# Designing an antibody Fv against L-rhamnose mutarotase

The target is a bacterial L-rhamnose mutarotase: MQKFGQVIRLKPEHYDEYVKAHAEVWPEVLAQIKASHIQNYSIFHHDGLLFAYFEYVGHDFEGDMAAMAADPITQKWWAWMKPMQQPLPEAGEAWWQNMEQVFELN

The starting antibody Fv is: VH: EVQLVESGGGLVQPGGSLRLSCAASGYLSKIPYLNWVRQAPGKGLEWVGWISPVKGETTYAADFKRRFTFSLDTSKSTAYLQMNSLRAEDTAVYYCAKPPTLKFGGAGGEDVWGQGTLVTVSS VL: DIQLTQSPSSLSASVGDRVTITCSASQDILGLLNWYQQKPGKAPKVLIYFASYLYSGVPSRFSGSGSGTDFTLTISSLQPEDFATYYCQQYYGEPITFGQGTKVEIK

Predicted structure:
């Protein structure tokens, strides 16, 4: 199992739209996330930042991400969501900045 | 990084058949969609269809779905385009390509095109 | 099917000119549009993906804008190496479609 912590900026003019959309995420998007072996996926907002946590329980991360990218409905969901977000400068091409895990309690 | 190389083009008579190959230098599982795109001499780009190596699904543009078939050989990291009942208007350079799409955790994927293989259908 | 209409079909311009090419989609495509450059005898290569994102290694004189149905590729200062044909391509819906192309010739 791999744990991911990620951060990105949410454009302030899109806060209400982003939160409303995530209250009713499209069922096919949710199904594809689960099919790609992602679980315990949460997104938190504070002070213009989105903090994501998820766990990956598959055995081929690159293949599971490619399967997610092969889903036409997921592409449309990302086309709606990504313009509301602003990558941090240090993230570069990664879009979401991966955070270092500094503590774990099992 | 994936590299794509087409092969199998050549001269064929109308009504004939030809199989094109698209060899990938990396694992096919890294490719959400593998596109076939053609370009007749002096003309624009035309989408033939795609195969998803990850999901094993295929879609063909309407003009091709009766005559063209996509397949994969994962052991050789190669995709195939089987063309049957060829016509003069099928004369074109054929590309296999992985254009950029959106991806999880990133803005978009890599753009990869082969150099193309020429099919000439001569009456 | 989603039709993409490019304008103009061809243009001639001088080195240093600002060049604008438009692409109109027959329906909303949510910005799922790429811009390609193709030189004679070569495969296409992407300049702009997702309507407005500059692909890695592409010169900053290229930019993309637009949303919904109307999209624009801009070359802020045309260079001799920019002689090529430019295509828009949508991937919102199947079949995947290309614009008819815009040939840019250097005066």
């Amino acid at each position: 199992m791999q744990k991911f912590g990620q951060v990105i900026r949410l454009k302030p003019e899109h806060y209400d739209e982003y939160v409303k959309a995530h209250a009713e995420v499209w069922p096919e998007v949710l199904a594809q996330i689960k099919a790609s072996h992602i679980q315990n996926y949460s997104i938190f907002h504070h002070d213009g930042l989105l903090f994501a946590y998820f766990e990956y329980v598959g055995h081929d991360f690159e293949g599971d991400m490619a399967a997610m990218a092969a889903d036409p409905i997921t592409q449309k969901w990302w086309a709606w969501m990504k313009p509301m977000q602003q990558p941090l400068p240090e993230a570069g091409e990664a879009w979401w900045q991966n955070m270092e895990q500094v503590f774990e309690l099992n | 990084e994936v590299q794509l190389v087409e092969s199998g083009g050549g001269l064929v008579q109308p009504g004939g058949s030809l199989r094109l190959s698209c060899a990938a230098s990396g694992y096919l599982s890294k490719i959400p969609y593998l596109n076939w795109v053609r370009q007749a001499p002096g003309k624009g780009l035309e989408w033939v269809g795609w195969i998803s190596p990850v999901k094993g699904e295929t879609t063909y543009a309407a003009d091709f779905k009766r005559r063209f078939t996509f397949s994969l050989d994962t052991s050789k990291s190669t995709a195939y385009l089987q063309m049957n009942s060829l016509r003069a208007e099928d004369t074109a350079v054929y590309y296999c390509a992985k254009p950029p799409t959106l991806k999880f955790g990133g803005a978009g994927g890599e753009d990869v095109w082969g150099q193309g293989t020429l099919v000439t259908v001569s009456s | 099917d989603i039709q993409l209409t490019q304008s103009p079909s061809s243009l001639s311009a001088s080195v240093g000119d600002r060049v604008t090419i438009t692409c109109s989609a027959s329906q909303d495509i949510l910005g799922l549009l790429n811009w390609y450059q193709q030189k004679p005898g070569k495969a296409p290569k992407v300049l702009i993906y997702f309507a407005s994102y500059l692909y890695s290694g592409v010169p900053s004189r290229f930019s993309g804008s637009g949303s919904g149905t109307d999209f624009t590729l801009t070359i802020s200062s045309l260079q001799p190496e920019d002689f090529a044909t430019y295509y828009c391509q949508q991937y919102y819906g199947e079949p995947i479609t290309f614009g008819q192309g815009t040939k840019v010739e250097i005066k």

The site is largely helical. One stretch of the target runs from Glu62 to Ala70 and is rich in alanine, another runs from Gln75 to Pro83, and a nearby loop carries Trp95 and Trp96. Binder residues are marked VH or VL, and all others belong to the target. Numbering is sequential along each chain.

Every structure and outcome here is computed rather than measured, with each replacement's effect inferred from a model's assessment of the interface. Each variant is compared with the parent sequence, the best design up to that point.

## 1. What does VL Phe50His + VL Tyr92Glu do?

Predicted affinity stays about the same, and the parent sequence is kept. In CDR-L2, VL His50 gains a hydrogen bond to the Ala79 backbone but gives up the phenylalanine's packing on Pro83. In CDR-L3, VL Glu92 still lies against Lys76 and adds a salt bridge to it. The new polar contacts may simply offset lost aromatic packing.

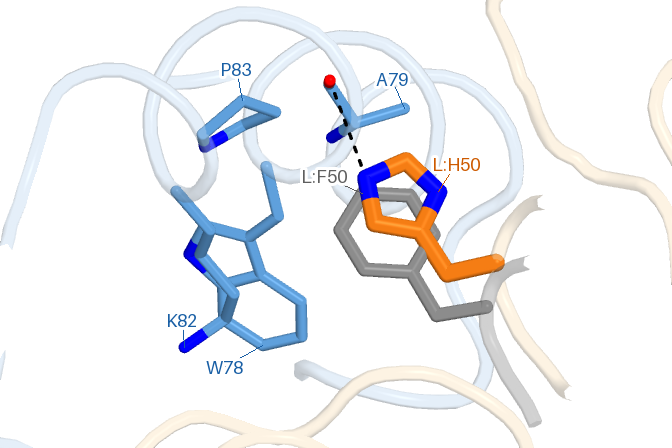
VL Phe50His is shown with the old side chain gray, the new one orange, and target Trp78, Ala79, Lys82 and Pro83 blue. Here and below, any dashes link polar atoms that lie close in one sampled model; the text counts only contacts that most of the models share.

## 2. How does VH Val54Ile + VL Leu32Phe fare?

Predicted affinity decreases, so neither replacement is kept. VH Ile54 in CDR-H2 covers Ala66 and Ala67 as valine does, while VL Phe32 in CDR-L1 adds Gln75 to its contacts with Lys76 and Ala79. However, VH Lys55 loses Gln32 and Ala67, and VL Leu30 loses Lys76. The extra bulk may displace these neighbours.

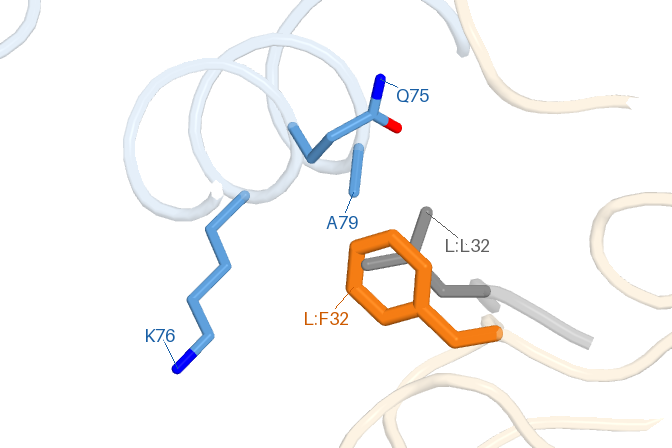
VL Leu32Phe is shown beside target Gln75, Lys76 and Ala79.

## 3. What follows from VH Gly106Lys?

Predicted affinity decreases sharply, and the parent sequence stands. This CDR-H3 glycine hydrogen-bonds to Lys82 through its backbone, but with lysine the model cannot place the binder reliably. The loop may need glycine's flexibility, or the added positive charge may be unwelcome near Lys82.

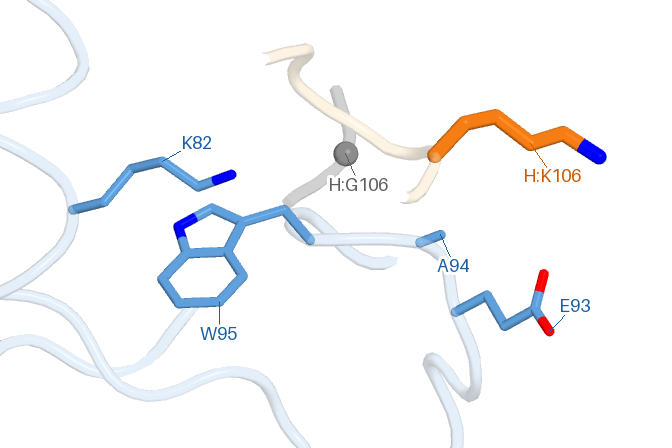
VH Gly106Lys is shown near target Lys82, Glu93, Ala94 and Trp95.

## 4. What is the effect of VH Leu102Val + VH Phe104Leu?

There is a large decrease in predicted affinity, and both are dropped. In the parent's CDR-H3, VH Leu102 rests on Trp78, Ala79 and Lys82, while VH Phe104 sits among Ile38, Tyr41, Phe54, Met65, Met68 and Trp78. Shrinking both plausibly underfills this hydrophobic region, though the modelled complex is too uncertain to confirm that.

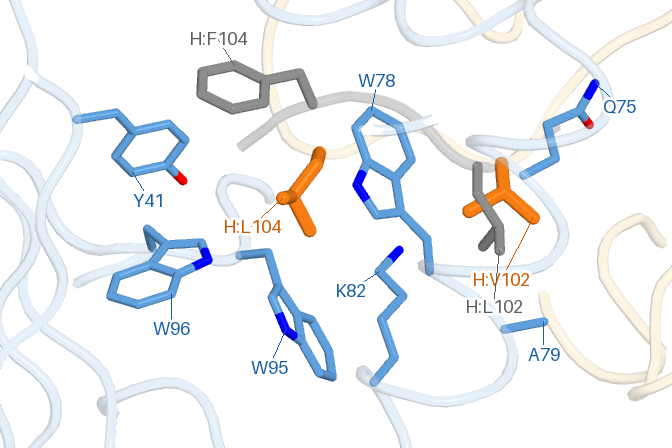
VH Leu102Val and VH Phe104Leu are shown with target residues including Tyr41, Trp78 and Lys82.

## 5. How does VH Pro32Ile + VL Tyr91Phe compare?

Predicted affinity decreases steeply, leaving the parent sequence in place. VH Pro32 in CDR-H1 fits against Ala66, Ala69 and Ala70, whereas VL Tyr91 in CDR-L3 only grazes Gln75. No dependable binding geometry emerges. Losing proline's rigidity could matter, but so could losing the tyrosine hydroxyl.

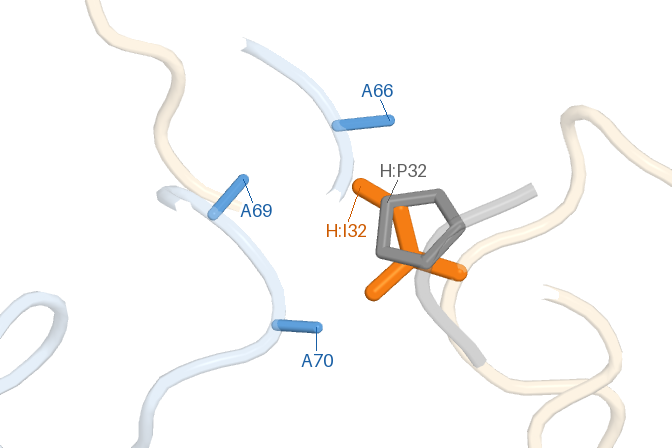
VH Pro32Ile is shown against target Ala66, Ala69 and Ala70.

## 6. What happens with VL Leu30Arg?

Predicted affinity is essentially unchanged, and the replacement is not adopted. This CDR-L1 leucine packs against Lys76, while arginine merely brushes Ala79 and Trp80. The leucine's contact therefore seems to contribute little.

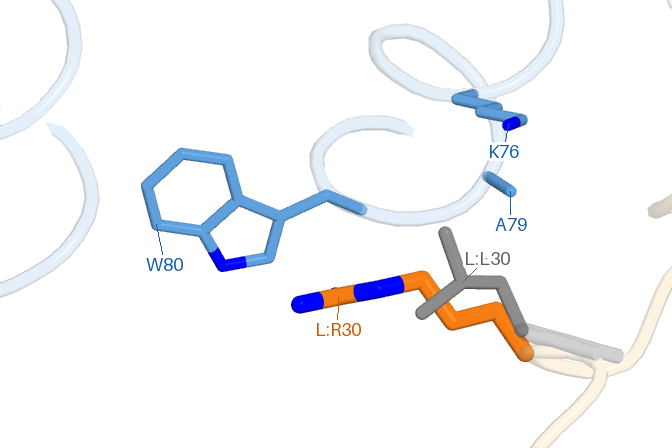
VL Leu30Arg is shown near target Lys76, Ala79 and Trp80.

## 7. What does VH Leu102Val do alone?

It decreases predicted affinity greatly and is discarded. Leucine packs on Trp78, Ala79 and Lys82 and makes a backbone hydrogen bond to Gln75, but valine yields no trustworthy arrangement. Being shorter and branched next to the backbone, it may fit this helix poorly. This replacement could by itself account for variant 4.

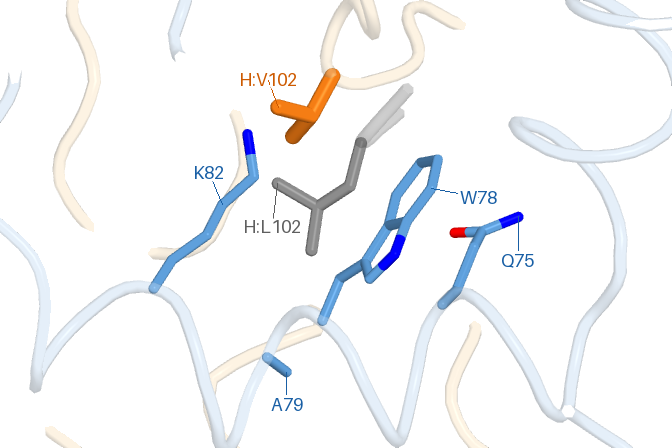
VH Leu102Val is shown with target Gln75, Trp78, Ala79 and Lys82.

## 8. Where does VH Tyr33Pro + VH Leu102Pro lead?

The result is a large decrease in predicted affinity, so the parent sequence remains. VH Tyr33 in CDR-H1 packs on Ala70 and hydrogen-bonds to its backbone, while VH Leu102 engages the Gln75 helix. Prolines remove both side chains and restrict both loops, but the model's placement is too doubtful to show which matters.

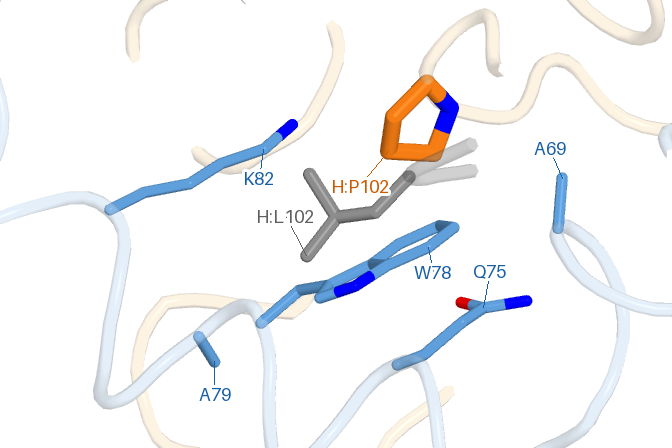
VH Leu102Pro is shown with target Ala69, Gln75, Trp78, Ala79 and Lys82.

## 9. How does VH Ser52Trp affect the design?

Predicted affinity decreases, and serine is retained. This CDR-H2 serine hardly reaches Ala70, whereas tryptophan packs on Ala67 and Ala70. Meanwhile, VH Val54 loses Ala66, and VH Lys55 loses Ala67 and its hydrogen bond to Gln32. The large ring appears to crowd out existing contacts.

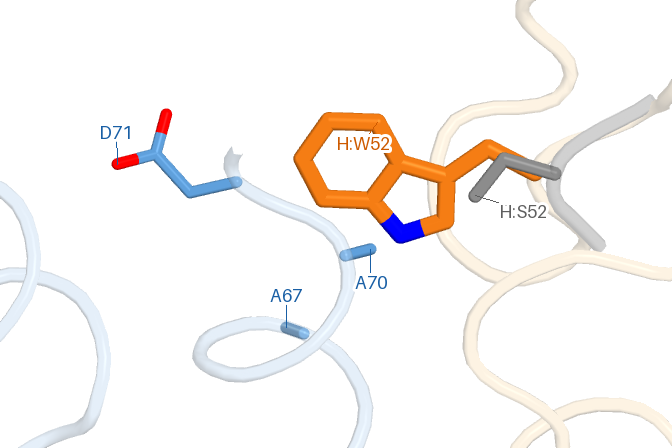
VH Ser52Trp is shown beside target Ala67, Ala70 and Asp71.

## 10. What comes of VH Tyr33His?

Predicted affinity increases, and this variant becomes the parent sequence. Histidine keeps the packing on Ala70 but lacks the tyrosine's hydrogen bond to that backbone. The contacts do not explain the gain, although a smaller ring may sit more easily at the helix end.

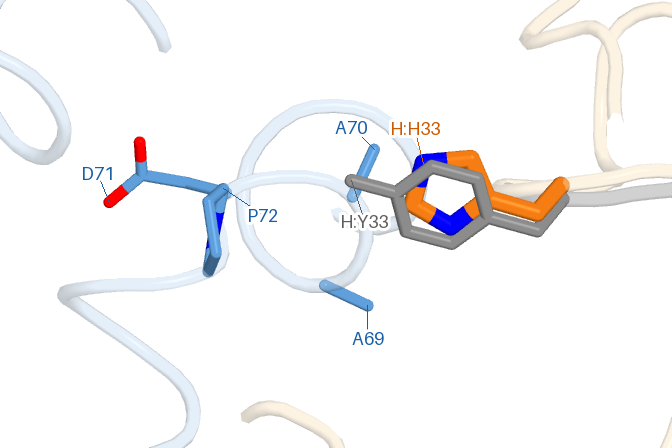
VH Tyr33His is shown near target Ala69, Ala70, Asp71 and Pro72.

## 11. How does VH Pro32Ile + VL Phe50Leu fare?

A large decrease in predicted affinity rules this pair out. VH Ile32 meets the same alanines as proline, VL Leu50 keeps Ala79 but loses Pro83, and VH Lys55 loses its links to Gln32 and Asp71. Both variants containing VH Pro32Ile fall sharply, which casts suspicion on it without isolating it.

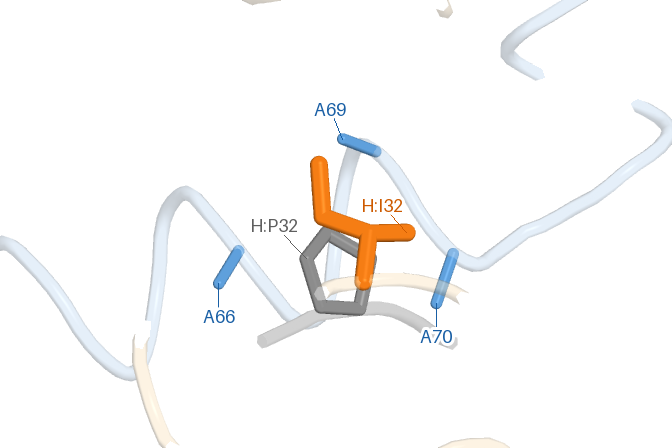
VH Pro32Ile is shown with target Ala66, Ala69 and Ala70.

## 12. What does VH Phe104Leu + VL Leu30Arg change?

Predicted affinity decreases, and the parent sequence is kept. VH Leu104 retains Met68 and Trp78 but no longer reaches Ile38, Tyr41, Phe54 or Met65. New backbone hydrogen bonds, from VH Leu104 to Lys82 and VH Gly106 to Ala94, do not compensate. VL Arg30 makes only glancing contacts and is neutral in variant 6, so the missing aromatic ring is the likelier cause.

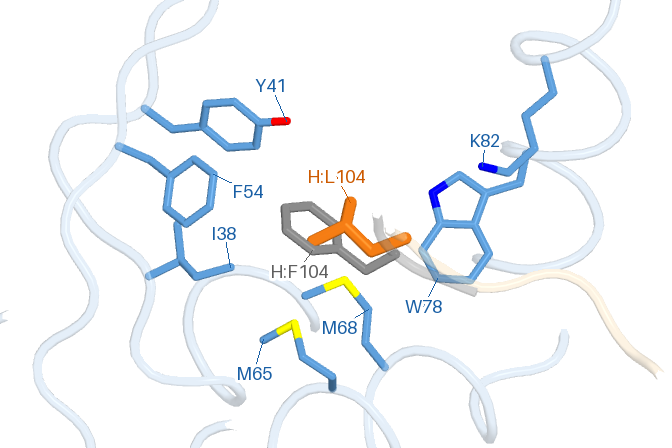
VH Phe104Leu is shown among target Ile38, Tyr41, Phe54, Met65, Met68 and Trp78.

## 13. What is the effect of VH Leu102Ile + VL Leu32Val?

This pair decreases predicted affinity and is set aside. VH Ile102 preserves leucine's contacts, and VL Val32 still touches Ala79. VL Leu30 shifts from Lys76 to Ala79, and VH Phe104 gains a backbone hydrogen bond to Lys82. These changes offer no clear explanation, though both new side chains branch near the backbone and may fit less well.

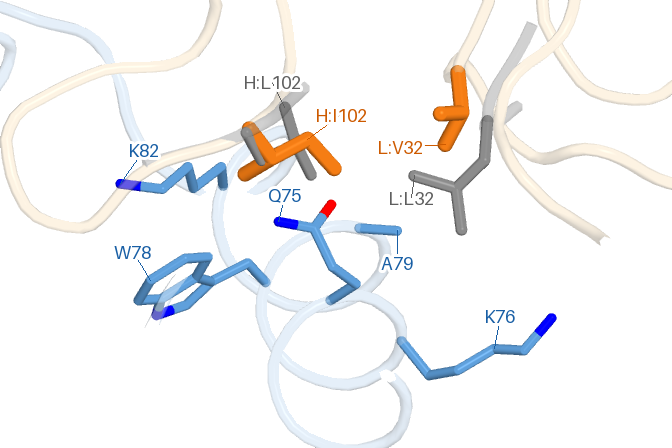
VH Leu102Ile and VL Leu32Val are shown with target Gln75, Lys76, Trp78, Ala79 and Lys82.

## 14. What happens with VH Lys30Arg + VH Gly105Asn?

Predicted affinity increases, and both replacements enter the parent sequence. In CDR-H1, VH Arg30 still packs on Glu62, but its salt bridge is now with Asp60. In CDR-H3, VH Asn105 only skims the loop around Trp95, much as glycine does. VH Gly106 gains a backbone hydrogen bond with Ala94, while VH Val54 loses Ala66. Arginine's broad charged group may suit the acidic patch, but either replacement could be responsible.

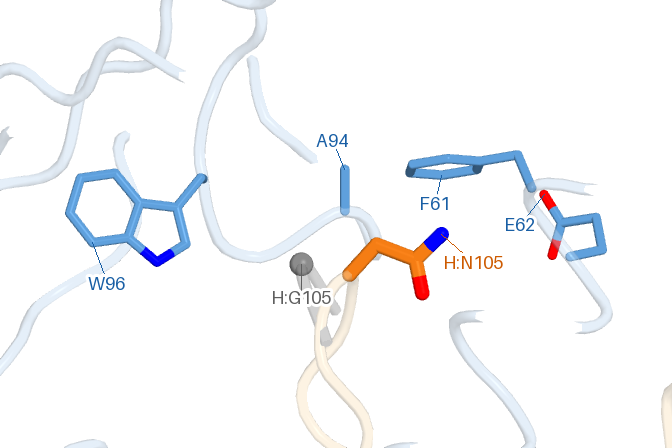
VH Gly105Asn is shown near target Phe61, Glu62, Ala94 and Trp96.

## 15. How does VH Thr101Ile + VH Lys103Thr compare?

Predicted affinity increases, and these CDR-H3 replacements are carried forward. VH Ile101 packs on Ala69 and Gln75, where threonine scarcely meets Gln75. VH Thr103 keeps the backbone hydrogen bond to Lys82. Elsewhere, VH His33 hydrogen-bonds to the Ala70 backbone, VH Val54 regains Ala66, and VH Asn105 pairs with the Trp95 backbone as VH Gly106 releases Ala94. Added hydrophobic packing and less positive charge near Lys82 could each help.

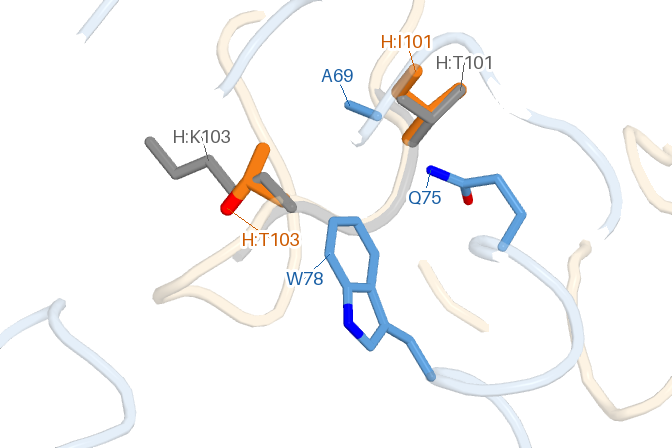
VH Thr101Ile and VH Lys103Thr are shown with target Ala69, Gln75 and Trp78.

## 16. What follows from VH Leu102Gly + VH Asn105His?

Predicted affinity decreases sharply, and neither is retained. VH Gly102 keeps the backbone bond to Gln75 but loses all of leucine's packing, and VH Ile101 loses Gln75. VH His105 keeps its backbone pairing with Trp95, but trades asparagine's other hydrogen bonds and packing at Trp95 and Trp96 for contacts with Gln6 and Phe61. Gains by VH Phe104 at Tyr41 and VL Ser56 at Glu93 evidently fall short.

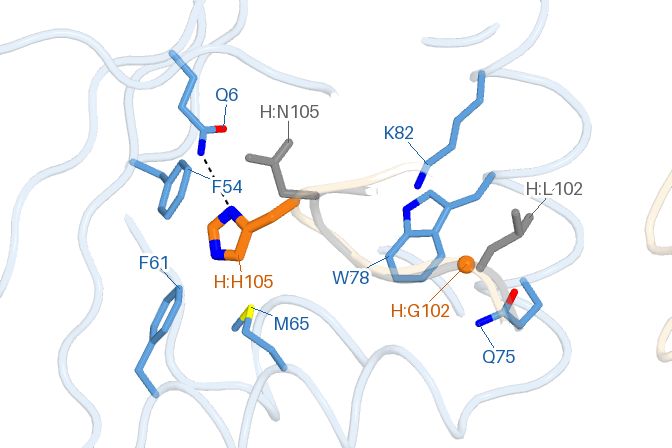
VH Leu102Gly and VH Asn105His are shown with target residues including Gln6, Phe61, Gln75 and Trp78.

## 17. What does VH Leu102Pro do alone?

Predicted affinity decreases, so leucine stays. Proline keeps the backbone hydrogen bond to Gln75 and packs on Gln75 and Lys82, but misses Trp78 and Ala79. VH Ile101 loses Gln75, while VL Phe50 picks up Lys82. The compact ring seems unable to cover the helix as leucine does.

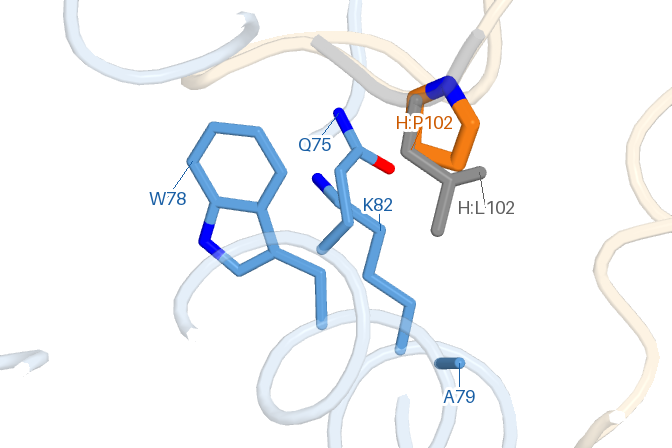
VH Leu102Pro is shown against target Gln75, Trp78, Ala79 and Lys82.

## What this target wants

The best design is variant 15: VH: EVQLVESGGGLVQPGGSLRLSCAASGYLSRIPHLNWVRQAPGKGLEWVGWISPVKGETTYAADFKRRFTFSLDTSKSTAYLQMNSLRAEDTAVYYCAKPPILTFNGAGGEDVWGQGTLVTVSS VL: DIQLTQSPSSLSASVGDRVTITCSASQDILGLLNWYQQKPGKAPKVLIYFASYLYSGVPSRFSGSGSGTDFTLTISSLQPEDFATYYCQQYYGEPITFGQGTKVEIK

It carries VH Lys30Arg + Tyr33His + Thr101Ile + Lys103Thr + Gly105Asn, with VL unchanged. Its interface is confidently modelled, and its predicted affinity is far above the starting design's.

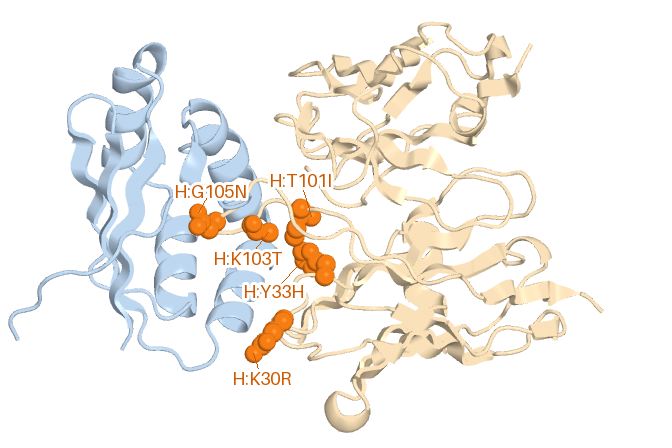
The final complex is shown with the target pale blue, the binder pale orange, and side chains that differ from the start as orange spheres.

The predictions favor an interface built around CDR-H3, with leucine at VH 102 against Trp78, Ala79 and Lys82, and phenylalanine at VH 104 among Ile38, Phe54, Met65, Met68 and Trp78. They also favor glycine at VH 106, whose backbone meets Lys82. Hydrophobic VH Ile101 with small, uncharged VH Thr103 is supported as a pair, as is VH Asn105 by the tryptophan loop with VH Arg30 by Asp60 and Glu62.

Along the alanine-rich helix, the predictions favor compact residues: VH His33 and VH Ser52, and probably VH Pro32 and VH Val54. VH Lys55 appears to need room to reach Gln32 and Asp71. VL 30, 50 and 92 tolerate the polar replacements tried, without benefit.

The modelled results argue against shortening or reshaping the hydrophobic CDR-H3 side chains at VH 102 and 104, putting lysine at VH 106, or adding bulk that gains a contact at its neighbours' expense.